Editing a nanobody against a Roadblock/LAMTOR2 domain protein

A leucine stood out from a helix at the site studied here, offering a greasy side chain among charged and polar neighbours. It belonged to the target, a Roadblock/LAMTOR2 domain-containing protein from Nitrosotalea, and the binder was a nanobody of 121 residues. All structures and outcomes were computed, with each effect resting on a model's assessment of the interface and none on an experiment.

Target sequence: MNLEKICDEIMKSDGEITLVAVSYRADYSFKEREGIKSLQTKEEIEKSLADASLRWVTRRSHRTLGEPLYAMAKYEKAKRITAPLGRYGIILCAVLPNSDAEKIATKIIKLAKKYSDS

Starting nanobody: QVQLVESGGGSVQAGGSLRLSCAASGYTFEIHAMAWFRQAPGKGDERVAVIVIAYEFTNYADSVKGRFTISQDNAKNTVYLQMNSLKPEDTALYYCASIVADEGGPFYYNWGQGTQVTVSS

In silico complex, binder last:
């Protein structure tokens, strides 16, 4: 799985995305939008991927709710979107604080599904 | 309740290797991740490695990247920390943790008692 290409495609899908981080098994990649001040260090981004993966274990355990599609957290300076990437992966995006996060999450889920079917 | 037992600590010269083991027993089926932490004198705790079991995702502190490897043996409920190219600053009490997450709340930890690693010049 080409994680760098996945980051590029997600970043291109919406101009309000400021960070894309993707993990699959032990591999990860991330991309920041040019010209925007980074809100997190590389180490903080990696920790966020680990933490998101941990939370997704519990989300996937709710058998009557069906498969979890995305989660969102709203911060003063950003919204964070997380979504699964197949069985072993996580997508984590930061978007501008006034973005329509549900609309962006829908785009992310559709892109992720292309790679899960492969 | 989960019980964690570490082994494999000891003394080694700089440049050497050690392999730590952490065996989990008891109520282990809800464990989401296993991690290694270390505490050196006069410093706070540092998470050196974590493995998120269902995702097979691993992450390392910058101070140990490329030298330490976390791995697991699911059949034995055991995680390992392979420590290569050891340095005197790696001297610490190493302890493992099991981690359970909920959807948005705090993480829940169980801690081992630790195993000492001493790296001499």
């Amino acid at each position: 799985m080409n994680l760098e290409k996945i980051c590029d495609e997600i970043m291109k899908s919406d101009g309000e995305i400021t960070l894309v981080a993707v993990s699959y098994r032990a591999d990860y990649s991330f991309k920041e939008r040019e010209g925007i001040k980074s809100l997190q260090t590389k180490e903080e981004i990696e920790k966020s991927l680990a933490d998101a993966s941990l939370r997704w274990v519990t989300r996937r355990s709710h058998r009557t709710l069906g498969e979890p599609l995305y989660a969102m957290a709203k911060y003063e300076k950003a919204k964070r979107i997380t979504a699964p990437l197949g069985r072993y992966g996580i997508i984590l995006c930061a978007v501008l604080p006034n973005s329509d996060a549900e609309k962006i999450a829908t785009k992310i889920i559709k892109l992720a599904k292309k790679y899960s079917d492969s | 309740q989960v019980q964690l037992v570490e082994s494999g600590g000891g003394s080694v010269q700089a440049g050497g290797s050690l392999r730590l083991s952490c065996a989990a027993s008891g109520y282990t089926f809800e464990i989401h991740a296993m991690a290694w932490f270390r505490q050196a004198p006069g410093k706070g705790d540092e998470r050196v490695a974590v493995i998120v079991i269902a995702y097979e995702f691993t992450n390392y502190a910058d101070s140990v990247k490329g030298r330490f490897t976390i791995s697991q043996d699911n059949a034995k409920n055991t995680v390992y920390l392979q420590m290569n190219s050891l340095k005197p600053e790696d001297t610490a009490l190493y302890y493992c943790a099991s981690i359970v997450a909920d959807e948005g709340g705090p993480f829940y930890y169980n801690w081992g008692q630790g195993t000492q690693v001493t790296v001499s010049s």

Numbering runs sequentially along each chain and follows no antibody scheme. The leucine was target L54, and the nanobody's binding loops, CDR1, CDR2 and CDR3, all reached it. CDR3 also lay along target R55, T58 and H62, while CDR2 extended toward target R25 and Y88. Each step altered the working design, meaning the best one so far, and was compared with it.

Step 1. The G105S variant was predicted to be a far weaker binder than the working design. In CDR3, G105 had made a backbone hydrogen bond to target R55, and with serine the model could not place the nanobody reliably. Glycine fits tight spaces and adopts backbone angles that other residues resist, and either property may have mattered. The edit was dropped.

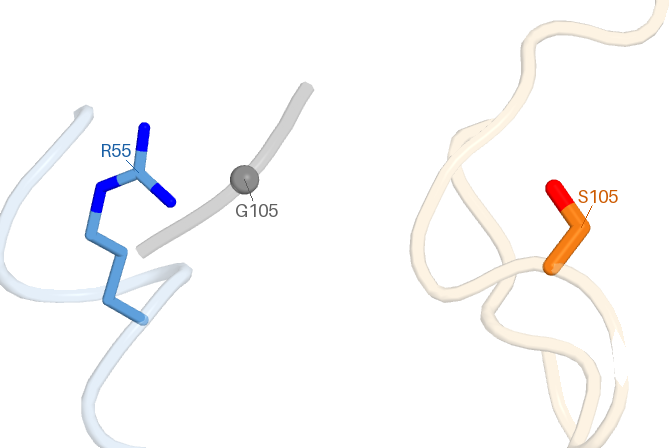
G105S beside target R55, overlaid on the earlier pose; in close-ups the old side chain is gray, the new one orange and target residues blue. Only one of the repeated predictions is pictured each time, with dashes for its possible hydrogen bonds; only those that persist from model to model count as bonds in the text.

Step 2. The model estimated that A54L diminished binding. This CDR2 alanine had only grazed target V57 and Y88, whereas leucine packed against V57. Binder H32 gained contact with target T58 and binder R47 formed a salt bridge with target D51, but binder N59 left target E46. The extra bulk may have shifted the fit, though the contacts gave no clear cause. Alanine stayed.

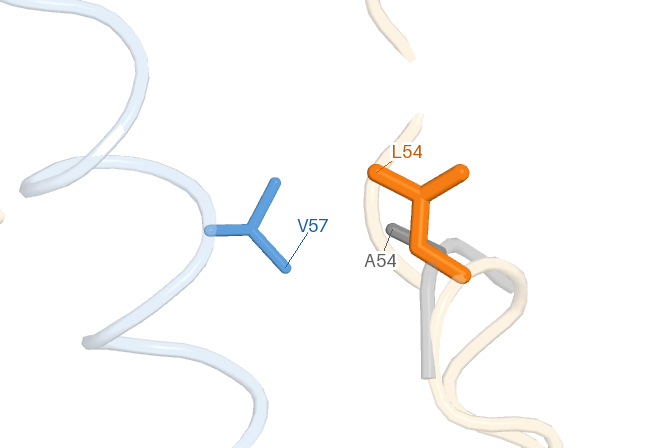
A54L with target V57.

Step 3. With E103Y/F107W, the predicted grip on the target loosened sharply. In CDR3, E103 had rested on target T58, R59 and H62, hydrogen bonding to the last two, and F107 had lain against target D51, L54 and R55. The variant had no dependable pose, so the loss could not be traced to either enlarged side chain. Both edits were discarded.

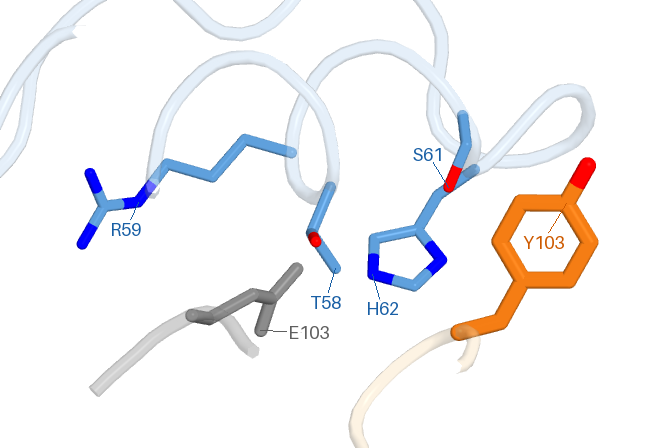
E103Y overlaid on the earlier pose, with target T58, R59, S61 and H62.

Step 4. The D102E/F107R variant came out as a much weaker binder in the prediction. CDR3 residue D102 had bonded to target R55 through the backbone, and the new model settled on no convincing arrangement. Arginine at 107 would bring positive charge near target L54 and R55, plausibly a poor substitute for a ring, but the longer acid at 102 could also have contributed. Neither was kept.

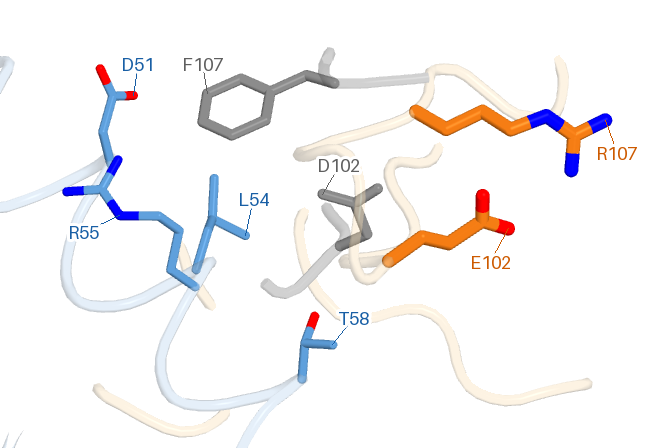
D102E/F107R with target D51, L54, R55 and T58.

Step 5. By the model's estimate, A101P left binding about unchanged. Like alanine, proline at this CDR3 position packed on target L54 and kept a backbone hydrogen bond to target T58. It also reached target V57, while binder E103 stopped packing on target H62. The loop apparently accommodated the rigid ring without profiting from it, and alanine remained.

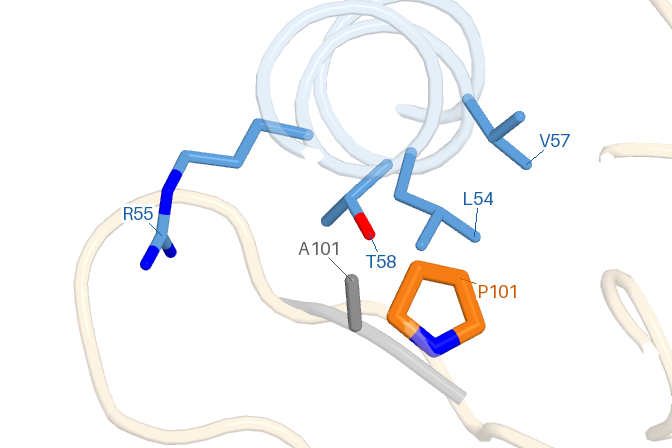
A101P with target L54, R55, V57 and T58.

Step 6. The modelled grip of the F57E variant loosened greatly. This CDR2 phenylalanine had covered target S23, R25, L49 and A50, and no trustworthy pose emerged without it. Although glutamate can pair with arginine, it probably could not replace a broad nonpolar face against leucine and alanine. The edit was set aside.

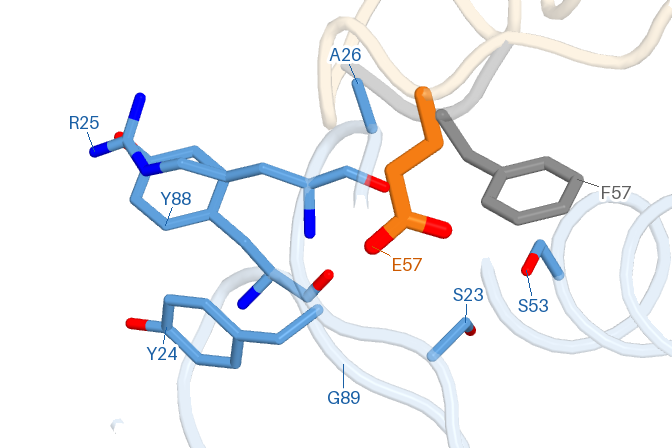
F57E overlaid on the earlier pose, with target residues including S23, R25, S53 and Y88.

Step 7. The F57G variant was also computed to be a far weaker binder, and its placement was again uncertain. Glycine brought no charge, but left nothing to cover target L49 and A50. The simplest reading of both substitutions was that the missing ring itself was costly. Phenylalanine was retained.

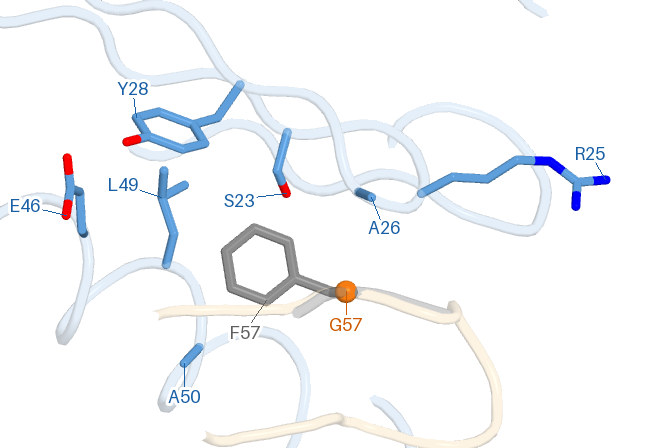
F57G overlaid on the earlier pose, with target residues including S23, R25, L49 and A50.

Step 8. The model estimated that G104R/F107Y severely diminished binding. G104 in CDR3 had just brushed target R55, so arginine there risked crowding and charge repulsion. Tyrosine preserved the ring at 107 but added a hydroxyl that might have been awkward to bury. With no reliable pose and both edits made together, these remained possibilities, and the pair was abandoned.

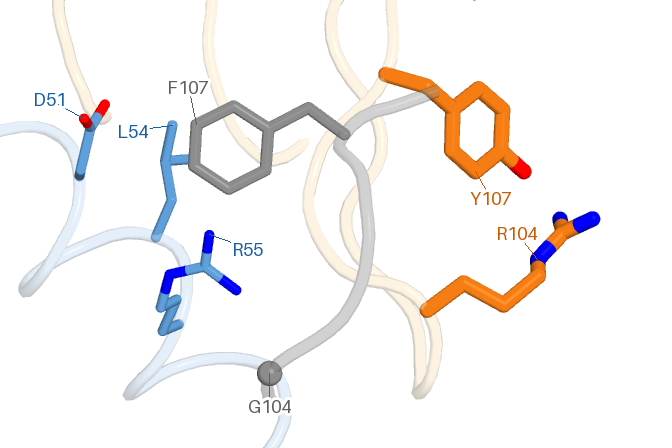
G104R/F107Y with target D51, L54 and R55.

Step 9. The predicted grip of the E56Y variant neither tightened nor loosened appreciably. In CDR2, E56 had packed on target R25 and Y88 and formed a salt bridge with R25. Tyrosine kept the packing without the bridge. Elsewhere, binder R47 paired with target D51, and binder V52 and A101 met target A50 and R55, respectively. The original bridge thus seemed replaceable, but with no gain the working design kept glutamate.

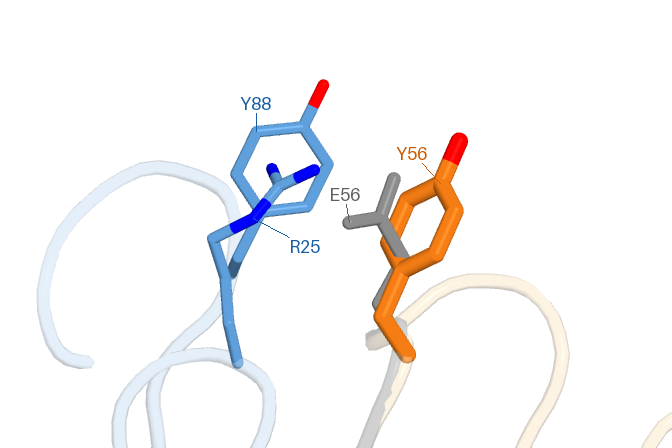
E56Y with target R25 and Y88.

Step 10. The A33Y/F107Q variant was expected to bind far more weakly than the working design. A33 in CDR1 and F107 in CDR3 had both pressed on target L54, and the variant could not be positioned with confidence. Tyrosine may have overfilled the alanine's space, or glutamine may have been too polar a cover for the leucine. Neither edit went forward.

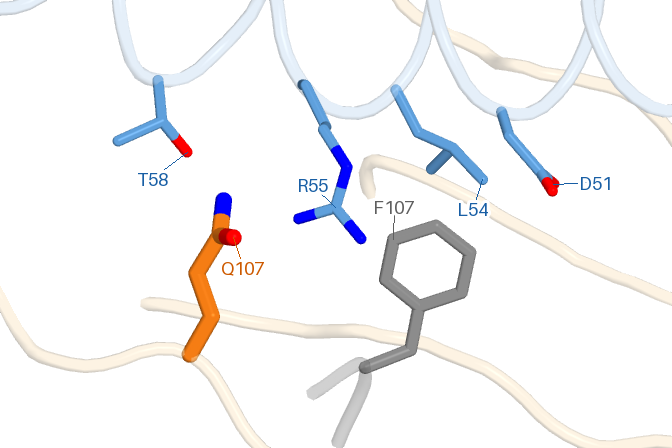
F107Q overlaid on the earlier pose, with target D51, L54, R55 and T58.

Step 11. According to the model, V52E cut binding drastically. This CDR2 valine had sat against target S53 and L54, and glutamate yielded no credible pose. A carboxylate there would likely have had to shed water without finding a positive partner, an expensive exchange. Valine stayed.

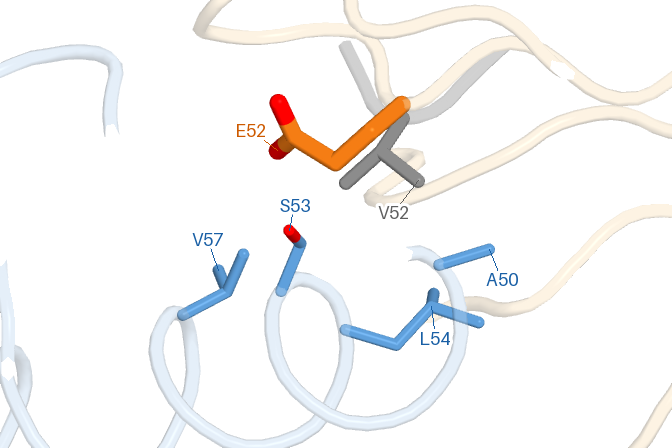
V52E overlaid on the earlier pose, with target A50, S53, L54 and V57.

Step 12. For I53T/F107L, the computed grip loosened a great deal. I53 in CDR2 had made no consistent contact with the target, though it might have supported its own loop. Leucine at 107 was still hydrophobic but lacked the flat ring that had met target D51, L54 and R55. The pose was too uncertain to separate these effects, and both edits were dropped.

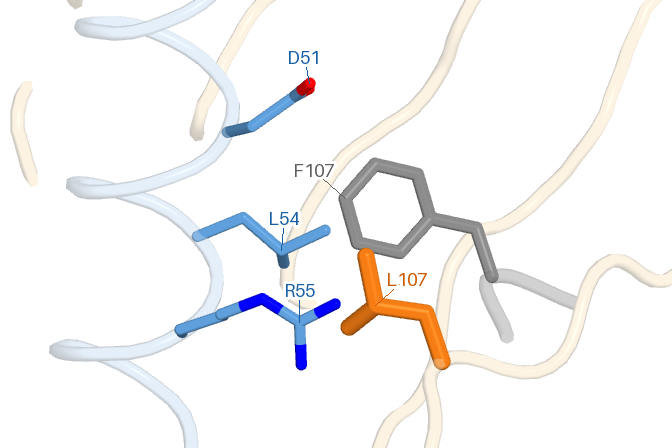
F107L with target D51, L54 and R55.

Step 13. The V100Y variant was predicted to be a stronger binder than the working design. Valine at this CDR3 position had had no lasting contact with the target, and tyrosine only skimmed target T58. So light a touch hardly explained the gain; perhaps the ring steadied the loop. V100Y entered the working design.

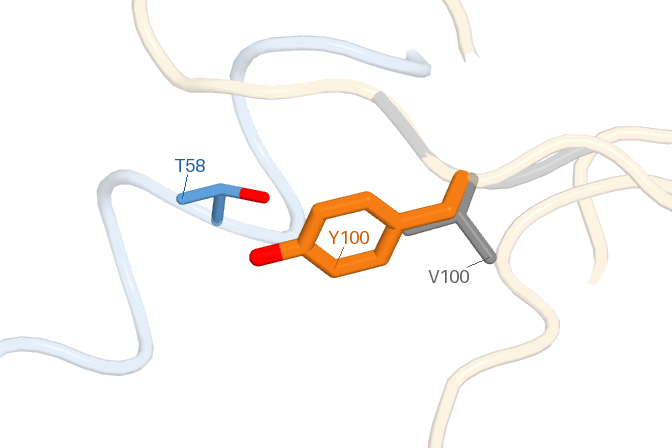
V100Y with target T58.

Step 14. The model estimated that F107L, now made alone, greatly diminished binding. Leucine held on to target L54 but lost target D51 and R55. Binder A33 and I99 also came away from target L54, and binder E103 lost its backbone hydrogen bond to target R59. The ring therefore seemed to organize its neighbours as well as cover the helix. This edit might have sufficed for the loss in step 12, and it was not kept.

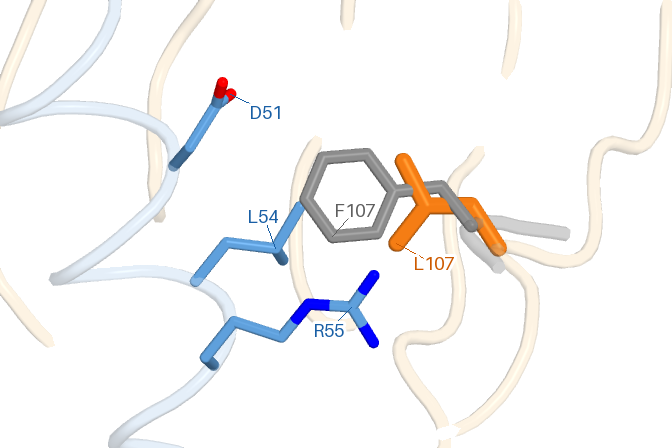
F107L alone, with target D51, L54 and R55.

Step 15. The grip of the G105L variant loosened dramatically in the prediction. Leucine made only glancing contact with target R55, and the backbone hydrogen bonds to that arginine from binder positions 105 and 102 disappeared. Binder I99 left target L54, while binder H32 moved onto it. Since even serine had been costly, this part of CDR3 probably needed glycine to lie against the helix. Glycine remained.

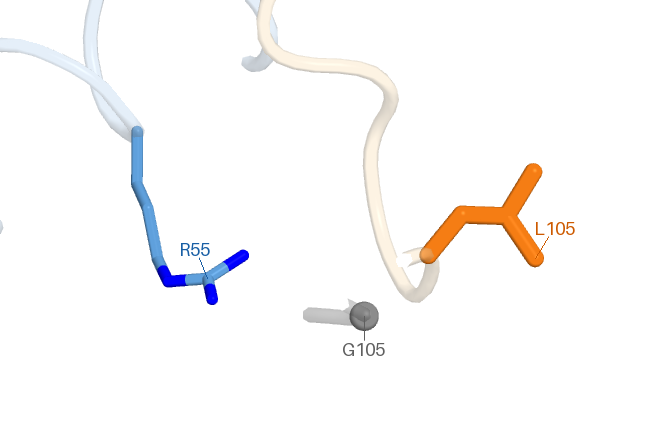
G105L with target R55.

Step 16. The Y55F/P106R variant was modelled as a stronger binder than the working design. In CDR2, phenylalanine kept the tyrosine's packing on target S53, W56, V57, R60, Y88, G89 and I90, giving up the hydrogen bond to R60. Position 106 in CDR3 had no regular target contact before or after. Binder D102 lost its backbone bond to target R55, and binder E103 withdrew from target R59. A less polar ring may have suited the largely hydrophobic patch, or removing proline may have relaxed CDR3, but neither edit was tested alone. Both joined the working design.

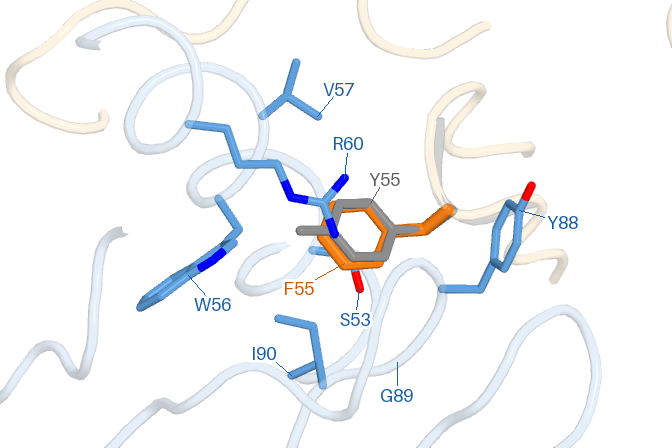
Y55F with target S53, W56, V57, R60, Y88, G89 and I90.

Step 17. The model estimated that E56P diminished binding heavily. Glutamate had still been packing on target R25 and Y88 and pairing with R25, whereas proline left the complex without a dependable pose. Tyrosine had managed without the salt bridge, so lost charge alone was an unlikely cause. Proline more probably distorted CDR2 between its two phenylalanines or reached too little of the target. The edit was discarded.

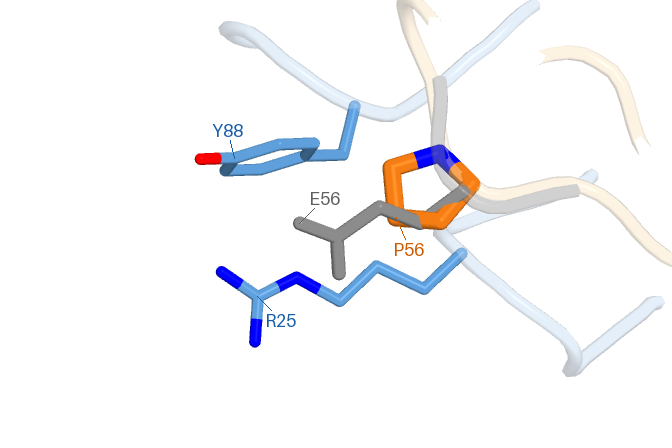
E56P overlaid on the earlier pose, with target R25 and Y88.

Step 18. The predicted grip of the I31D variant tightened. The CDR1 isoleucine had had no stable target contact, and aspartate just grazed target L54 and V57. Binder A101 gained packing on target R55, binder H32 left target V57, and binder D62 was no longer close to the like-charged target E46. Easing that repulsion may have helped, but the contacts did not settle the cause. I31D was carried forward.

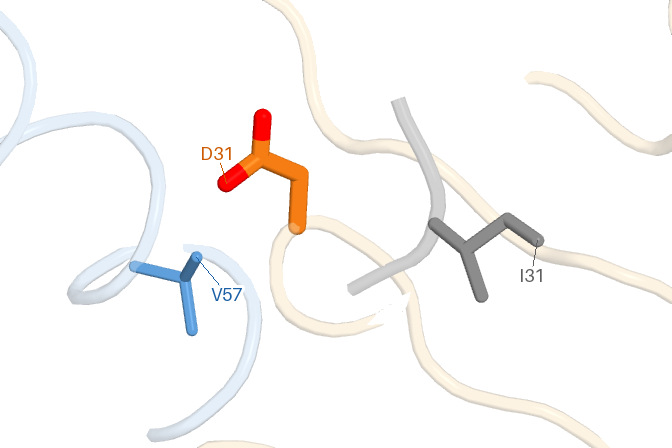
I31D with target V57, the old binder overlaid on the new pose.

Step 19. The F107W variant was predicted to be a weaker binder than the working design. Tryptophan met the same target residues as phenylalanine, D51, L54 and R55, so the contacts did not account for the decline. It cost less than leucine had, which suggested that this spot preferred an aromatic ring but fitted the smaller one better. Phenylalanine stayed.

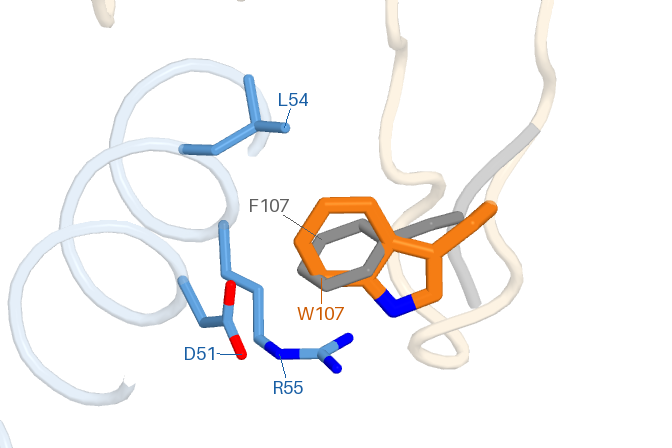
F107W with target D51, L54 and R55.

The best design carried I31D/Y55F/V100Y/P106R. It was predicted to bind far better than the starting nanobody, and its interface was modelled with confidence.

Final nanobody: QVQLVESGGGSVQAGGSLRLSCAASGYTFEDHAMAWFRQAPGKGDERVAVIVIAFEFTNYADSVKGRFTISQDNAKNTVYLQMNSLKPEDTALYYCASIYADEGGRFYYNWGQGTQVTVSS

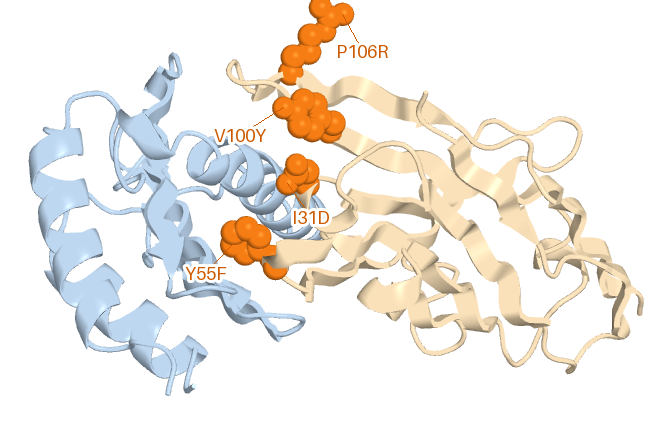
The whole final complex, with the target pale blue, the binder pale orange and the side chains that differ from the start as orange spheres.

The predictions favored a close nonpolar cover for target L54, supplied by binder A33, V52, I99, A101 and F107. Phenylalanine was the best residue tried at 107, where it also spanned target D51 and R55. In CDR2 they favored aromatic rings at 55, on the patch around target W56, V57, Y88 and I90, and at 57, over target L49 and A50. In CDR3 they favored glycine at 105, with its backbone bonded to target R55.

Polar contacts completed the final model, including binder E56 with target R25, binder K65 with target E46 and binder E103 with target H62, although tyrosine served about as well at 56. The predicted gains all came from steps that included a position with little or no target contact, namely 31, 100 or 106, so such margins looked worth exploring. The predictions weighed against an acid at binder 52 or 57, removal of the ring at 57 or 107, a side chain at 105, proline at 56 and, less strongly, added bulk at 54 or 107.